# Reading a nanobody interface, swap by swap

A helical surface that mixes charged and greasy side chains poses an awkward problem: a binder must cover the nonpolar patches without stranding the charges beside them. Here that surface belonged to a Streptomyces 5-carboxymethyl-2-hydroxymuconate Delta-isomerase, possibly just one domain of it, and the binder was a nanobody. All structures and binding effects below are model predictions, and experiments might show something different.

Target sequence: MPHLVLEYSGNVRDSFDPTAVLAEVHTALTTAGGFRPQDFKSRAVRLDTYAVGDGSREQSFANLDVRTFAGKSPETKAALAEAALAVLTRAFAQTMSETSCDVSVQVTELDRASYARARSEHA

Starting nanobody: QVQLVETGGGLVQAGGSLRLSCAASGNIPRAFEQGWFRQAPGKQRELVAAIYKNGEEYYADSVKGRFTISRDNTKGSVYLQMNSLKPEDTAVYYCAALIKIGPGDYELYWGRGTQVTVSS

Modelled complex:
Amino acid sequence: MPHLVLEYSGNVRDSFDPTAVLAEVHTALTTAGGFRPQDFKSRAVRLDTYAVGDGSREQSFANLDVRTFAGKSPETKAALAEAALAVLTRAFAQTMSETSCDVSVQVTELDRASYARARSEHA
Amino acid sequence: QVQLVETGGGLVQAGGSLRLSCAASGNIPRAFEQGWFRQAPGKQRELVAAIYKNGEEYYADSVKGRFTISRDNTKGSVYLQMNSLKPEDTAVYYCAALIKIGPGDYELYWGRGTQVTVSS
């Protein structure tokens, strides 16, 4: 059951639909890690307040946190991070061409013993 | 350091074809992703096509069925075959490579670009 958090500095140059970017990430992670599309809960946040490096006005960043249960091999986690990184470098291509931009992906493991959820069904 | 050089741009009539080539001066076999972006005047740079280390290909919706990306695995060269060209394809085309420079560490390299102009 992965939760995804995409955060990026407000000075990015690309104009994109954040929902479309998240959908591409879902596809990439499904292929690399065996997740199912219906299992993702994702959000994207454009940051109005941020600090990057030494304060250069041409610096920007984007970070994706892939929160998933512990137990994946280091190789699987690396493949997930790499697959998502490819999507992000495409999504932020204009920013990466015009600014000093850091795009990163991390996989954060959750302990199942400390996780709880409830769900409902409806039409 | 990796240097990318595009060739094959030029002026062509609508409906025509061009083939772009991208050569690398460095160790390109470590590239995770290689591809082509384009930027028209006043527009944002957009991905046109990409080829991944595993051979998977990606195409923007606007070029699907008209453009084909390919790679010479022995040379690391990347090509873009552009058929059925339209005036809206007019742009500077950039070769790009996402290269692994360490564990979990990648750098995005750009070529200088080649102009493609489609007239009718």

Residues are numbered sequentially along each chain, not by an antibody scheme. The site ran along the target's helical residues from Glu82 to Ser97, with a loop from Arg13 to Ser15 nearby. Every swap was made in the nanobody.

## 1. L108P

The first mutant, L108P, was predicted to bind about as strongly as the starting design, which stayed in place. Leu108, in CDR3, had packed against the target's Met96, whereas proline made no lasting contact. In the nanobody framework, Arg45 lost a hydrogen bond to the target's Gln94 while Gln44 gained one, so small shifts may have offset the loss.

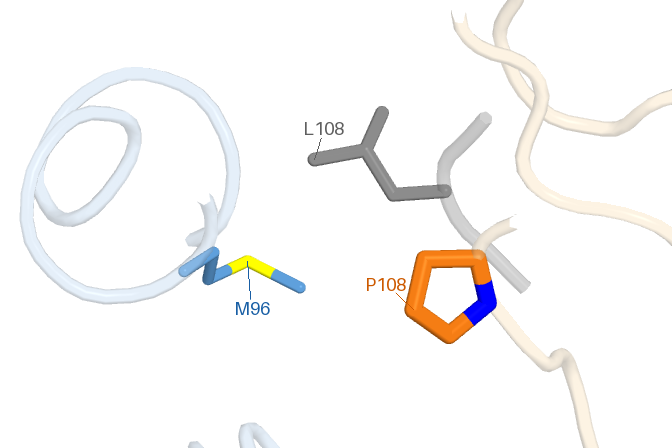
L108P beside target Met96, with the old side chain gray, the new one orange and target residues blue. Only one of the repeated predictions is pictured each time, with dashes for its possible hydrogen bonds; the text goes by what most predictions agree on, which may be fewer bonds.

## 2. F32R

Applied to the starting design, F32R disfavored predicted binding. Phe32, in CDR1, had rested on the target's Glu82 and Ala86. Arginine might seem a natural partner for glutamate, but the mutant could not be placed reliably. This spot may prefer a nonpolar side chain.

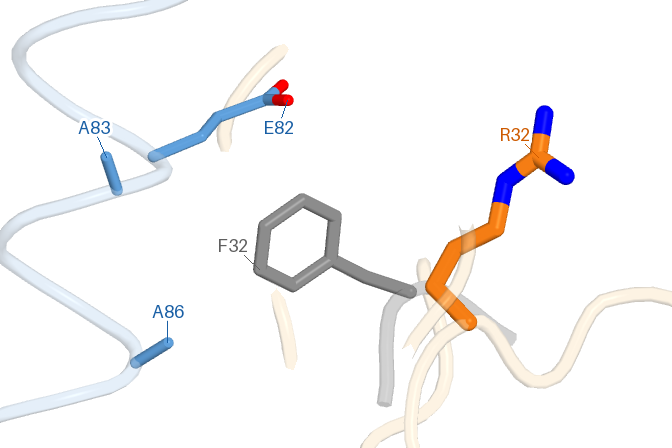
F32R with target Glu82, Ala83 and Ala86.

## 3. E33S and Y106E

My read on E33S with Y106E was a large loss in predicted affinity. Glu33, in CDR1, had only grazed the target, while Tyr106, in CDR3, had hydrogen-bonded to target Glu82 and packed against it and Leu85. No dependable pose emerged. Placing an acid beside Glu82 could have caused repulsion, though the two swaps could not be separated.

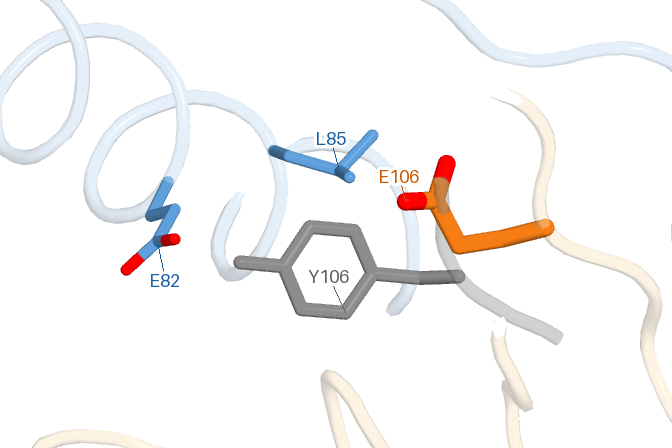
Y106E with target Glu82 and Leu85.

## 4. Y52T and K100R

The mutant carrying Y52T and K100R was predicted to bind more strongly and became the best design so far. In CDR2, Tyr52 had hydrogen-bonded to the target's Arg90, which threonine no longer held. In CDR3, Arg100 merely brushed target Glu82, as lysine had. These contacts did not explain the gain, and neither swap could claim it alone.

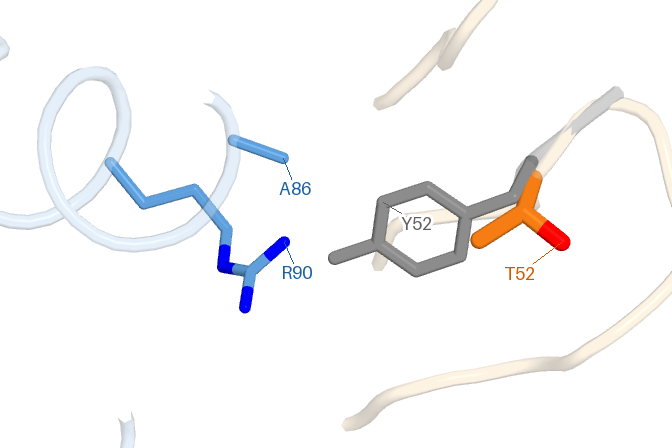
Y52T with target Ala86 and Arg90.

## 5. L98F and Y106V

Applied together to the best design so far, L98F and Y106V disfavored modelled binding. In CDR3, Leu98 had been lying against the target's Ala86, and phenylalanine reached Thr89 and Met96 instead. Val106 lost tyrosine's hold on target Glu82 and scarcely reached Leu85. The nanobody's Lys53 gained a salt bridge to Glu82, but new contacts apparently did not repay the losses.

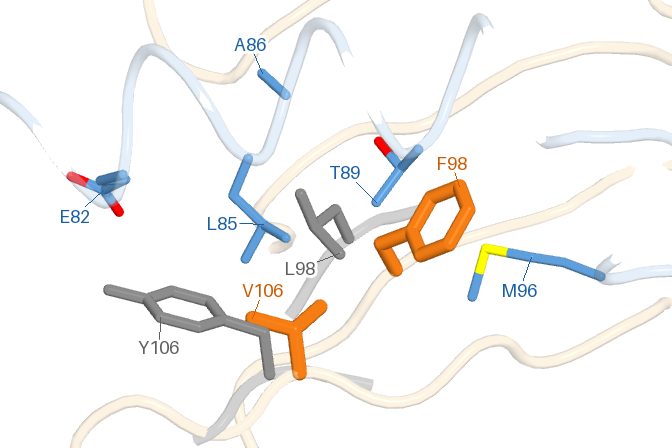
L98F and Y106V with target Glu82, Leu85, Ala86, Thr89 and Met96.

## 6. L98Y and Y106K

I read L98Y with Y106K as a probable loss in computed affinity. Tyr98 also settled on the target's Thr89 and Met96. Lys106 formed a salt bridge with target Glu82 but gave up the packing on Leu85. As in the previous mutant, the framework lost contacts through Gln44, Arg45 and Trp110 while Gln44 found target Gln94, suggesting a shifted fit that either swap might have caused.

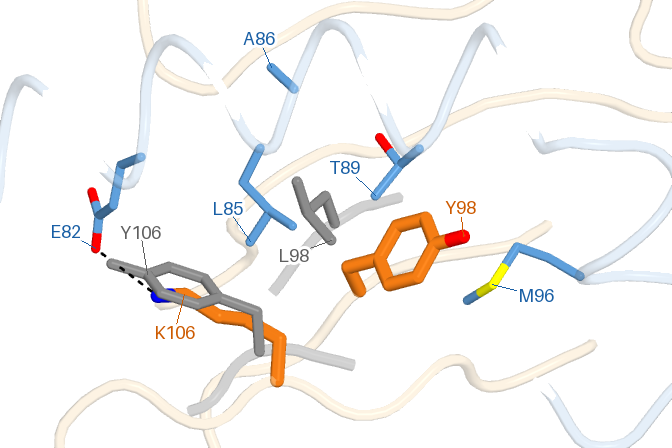
Y106K and L98Y with target Glu82, Leu85, Ala86, Thr89 and Met96.

## 7. Y106Q

The Y106Q mutant was predicted to bind far more weakly than the best design so far, and its placement was uncertain. Glutamine can hydrogen-bond, but it lacks the broad ring that tyrosine had laid against target Glu82 and Leu85. This lone swap suggested that hydrogen-bonding ability was not enough.

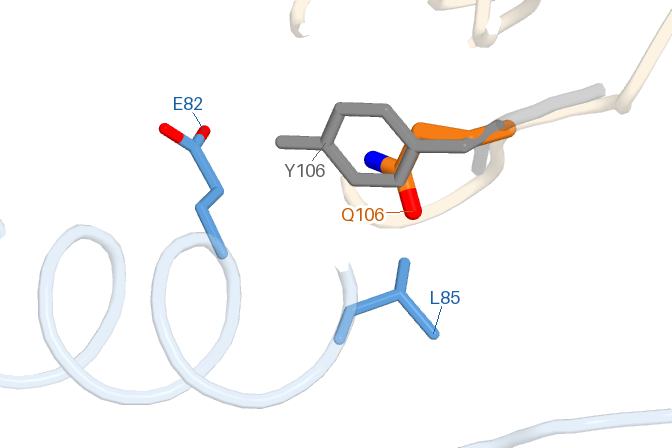
Y106Q with target Glu82 and Leu85.

## 8. Y58V

Applied to the best design so far, Y58V favored predicted binding and was carried forward. Both tyrosine and valine at this CDR2 position only skimmed the target's Arg90, so the contacts offered no clear explanation. A compact side chain may simply have been easier to accommodate.

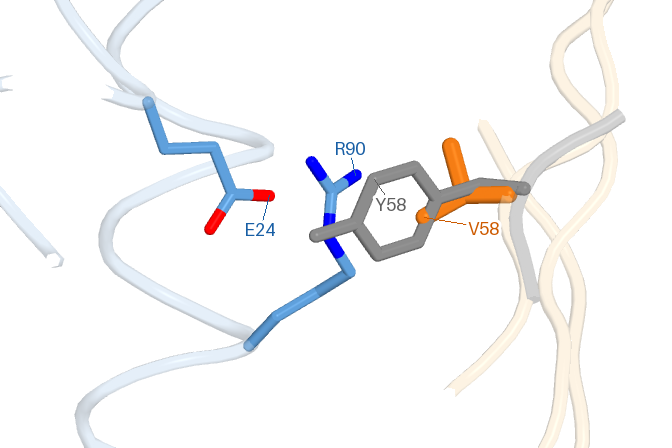
Y58V with target Glu24 and Arg90.

## 9. E56N and L108G

For E56N with L108G, my read was a steep drop in predicted affinity, with no trustworthy pose. Glu56, in CDR2, had sat at the fringe of the target's Thr31, and Leu108 had packed on target Met96. Proline had already lost that packing without evident cost, so glycine's flexibility or the change at position 56 may have mattered more.

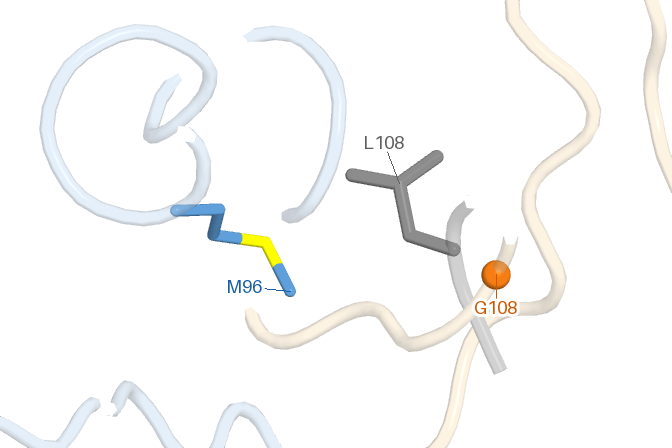
L108G, laid onto the earlier design's pose, with target Met96.

## 10. L108M

The L108M mutant was expected to bind more weakly than the best design so far. Leucine's packing on the target's Met96 gave way to glancing contact with Thr89 and Met96. Given the proline result, methionine's flexibility seemed a likelier cause than lost packing alone.

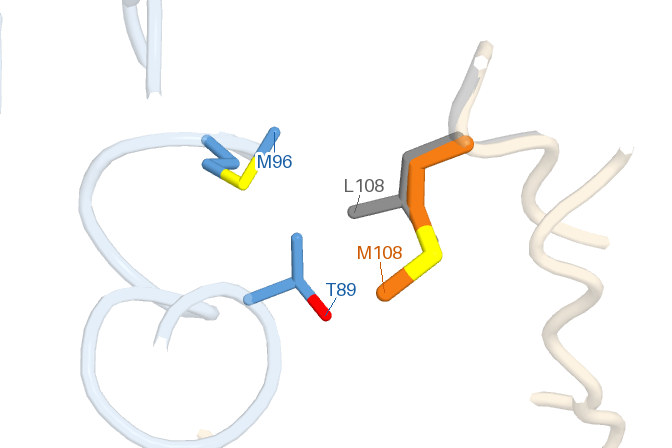
L108M with target Thr89 and Met96.

## 11. Y106R

Applied to the best design so far, Y106R strongly disfavored predicted binding. Arginine kept the packing on target Glu82 and Leu85 and replaced the hydrogen bond with a salt bridge, which looked attractive locally. However, the nanobody's Phe32 lost target Ala86, and its Glu33 stopped packing on Arg90. Tyrosine's rigid ring may have helped seat the neighboring loop.

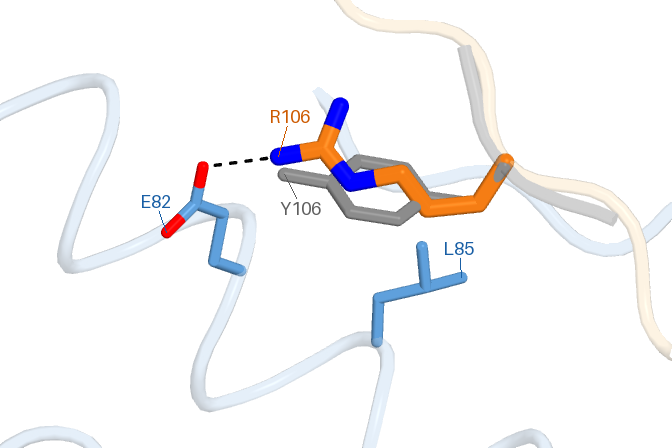
Y106R with target Glu82 and Leu85.

## 12. E33K

I read E33K as a severe loss in modelled affinity. By this stage, the nanobody's Glu33 packed against the target's Arg90 and formed a salt bridge with it. Lysine put positive charge beside positive charge, and contacts shifted as far away as the framework. Losing the attraction and adding repulsion probably both hurt.

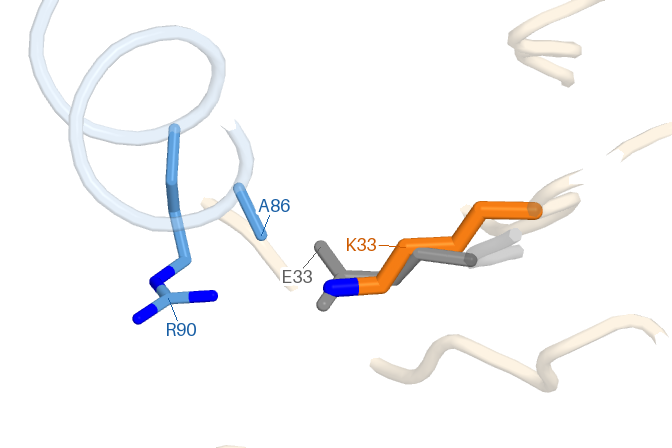
E33K with target Ala86 and Arg90.

## 13. E33G and L108F

The mutant with E33G and L108F was predicted to bind much more weakly, and no convincing pose was found. Glycine removed the acid paired with target Arg90, while phenylalanine added bulk where leucine had met Met96. The result agreed with a need for Glu33 but did not isolate it.

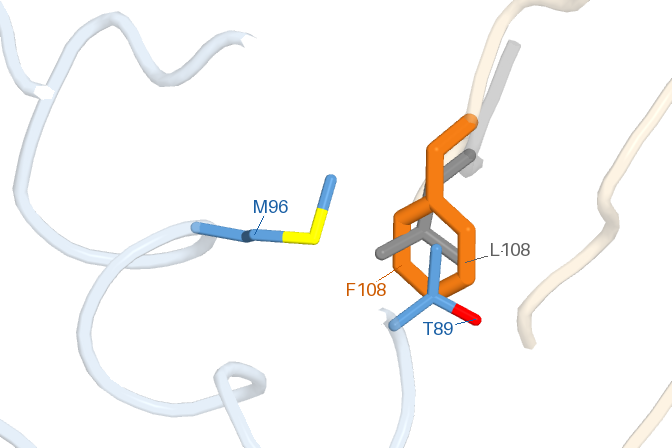
L108F with target Thr89 and Met96.

## 14. F32L

On the best design so far, F32L favored computed binding and was kept. Leucine still packed on the target's Glu82 but released Ala86. Elsewhere in the nanobody, Lys53 gained a salt bridge to target Glu82, Val58 packed on Arg90, and Leu98 on Thr89. A smaller, still nonpolar side chain may have let these neighbors settle closer.

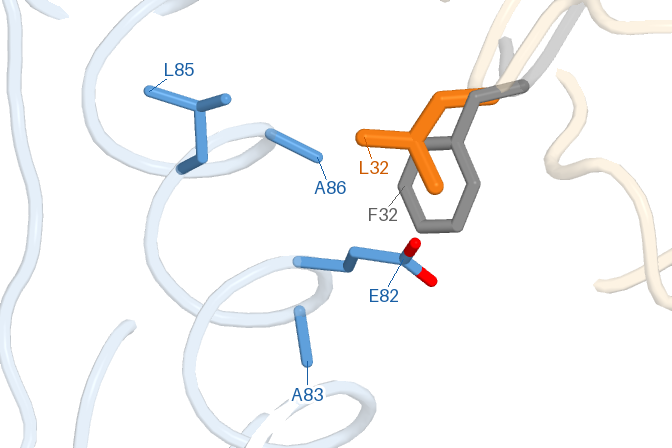
F32L with target Glu82, Ala83, Leu85 and Ala86.

## 15. V58W

My read on V58W was a large fall in predicted affinity. Valine had packed on the target's Arg90, but tryptophan found no stable contact. The framework's Phe37 also lost Arg90, and Gln44 stopped packing on target Asp14 and Ser15. As with the original tyrosine, a bulky ring seemed to suit this position poorly.

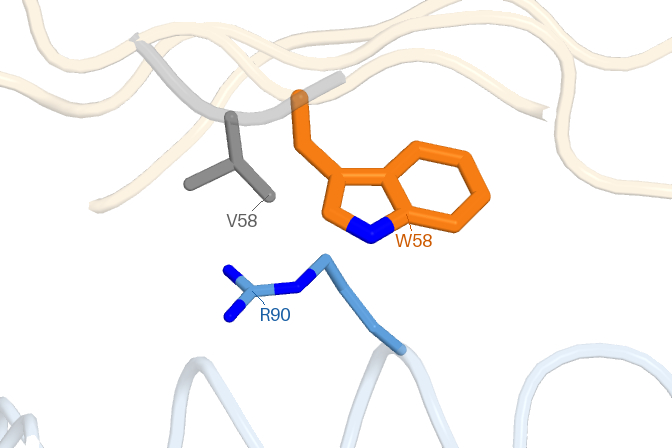
V58W with target Arg90.

## What the target wants

The best design overall came from mutant 14 and carried F32L, Y52T, Y58V and K100R. It was predicted to bind far better than the starting nanobody, with a confidently modelled interface.

Final nanobody: QVQLVETGGGLVQAGGSLRLSCAASGNIPRALEQGWFRQAPGKQRELVAAITKNGEEVYADSVKGRFTISRDNTKGSVYLQMNSLKPEDTAVYYCAALIRIGPGDYELYWGRGTQVTVSS

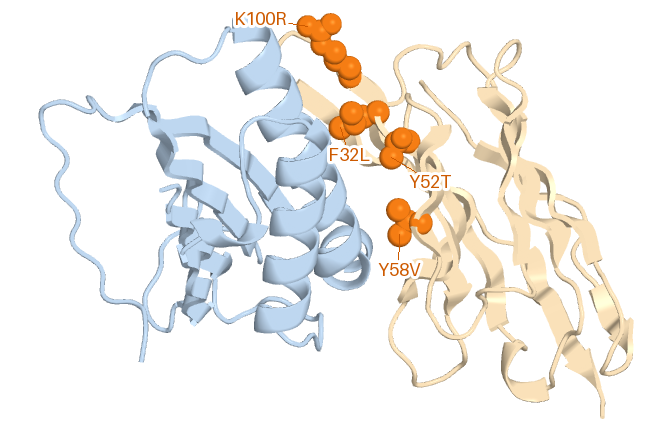
The final complex, with the target pale blue, the nanobody pale orange and side chains that differ from the start as orange spheres.

The predictions favored surrounding two target charges with both polar partners and packing. At Glu82, that meant the nanobody's Tyr106, which also covered Leu85, together with Lys53 and a modest nonpolar residue such as Leu32. At Arg90, it meant acidic Glu33 and compact Val58, supported by Phe37 and Leu47.

Farther along, the nanobody's Leu98 and Leu108 covered target Thr89, with Leu108 also reaching Met96. Framework Trp110 lay on target Ala93 and Ser97, Arg45 hydrogen-bonded through its backbone to Gln94, and Gln44 held the backbone of Arg13 and Ser15. These framework residues were never swapped, so their importance remained untested.

The predictions argued against replacing Tyr106, even with a charge complementary to Glu82, and against lysine at 33, arginine at 32, large rings at 58 and methionine at 108. Rings at 98 were tried only alongside the loss of Tyr106, leaving their own effect unknown. Overall, the models favored charge pairing only when the surrounding fit was preserved.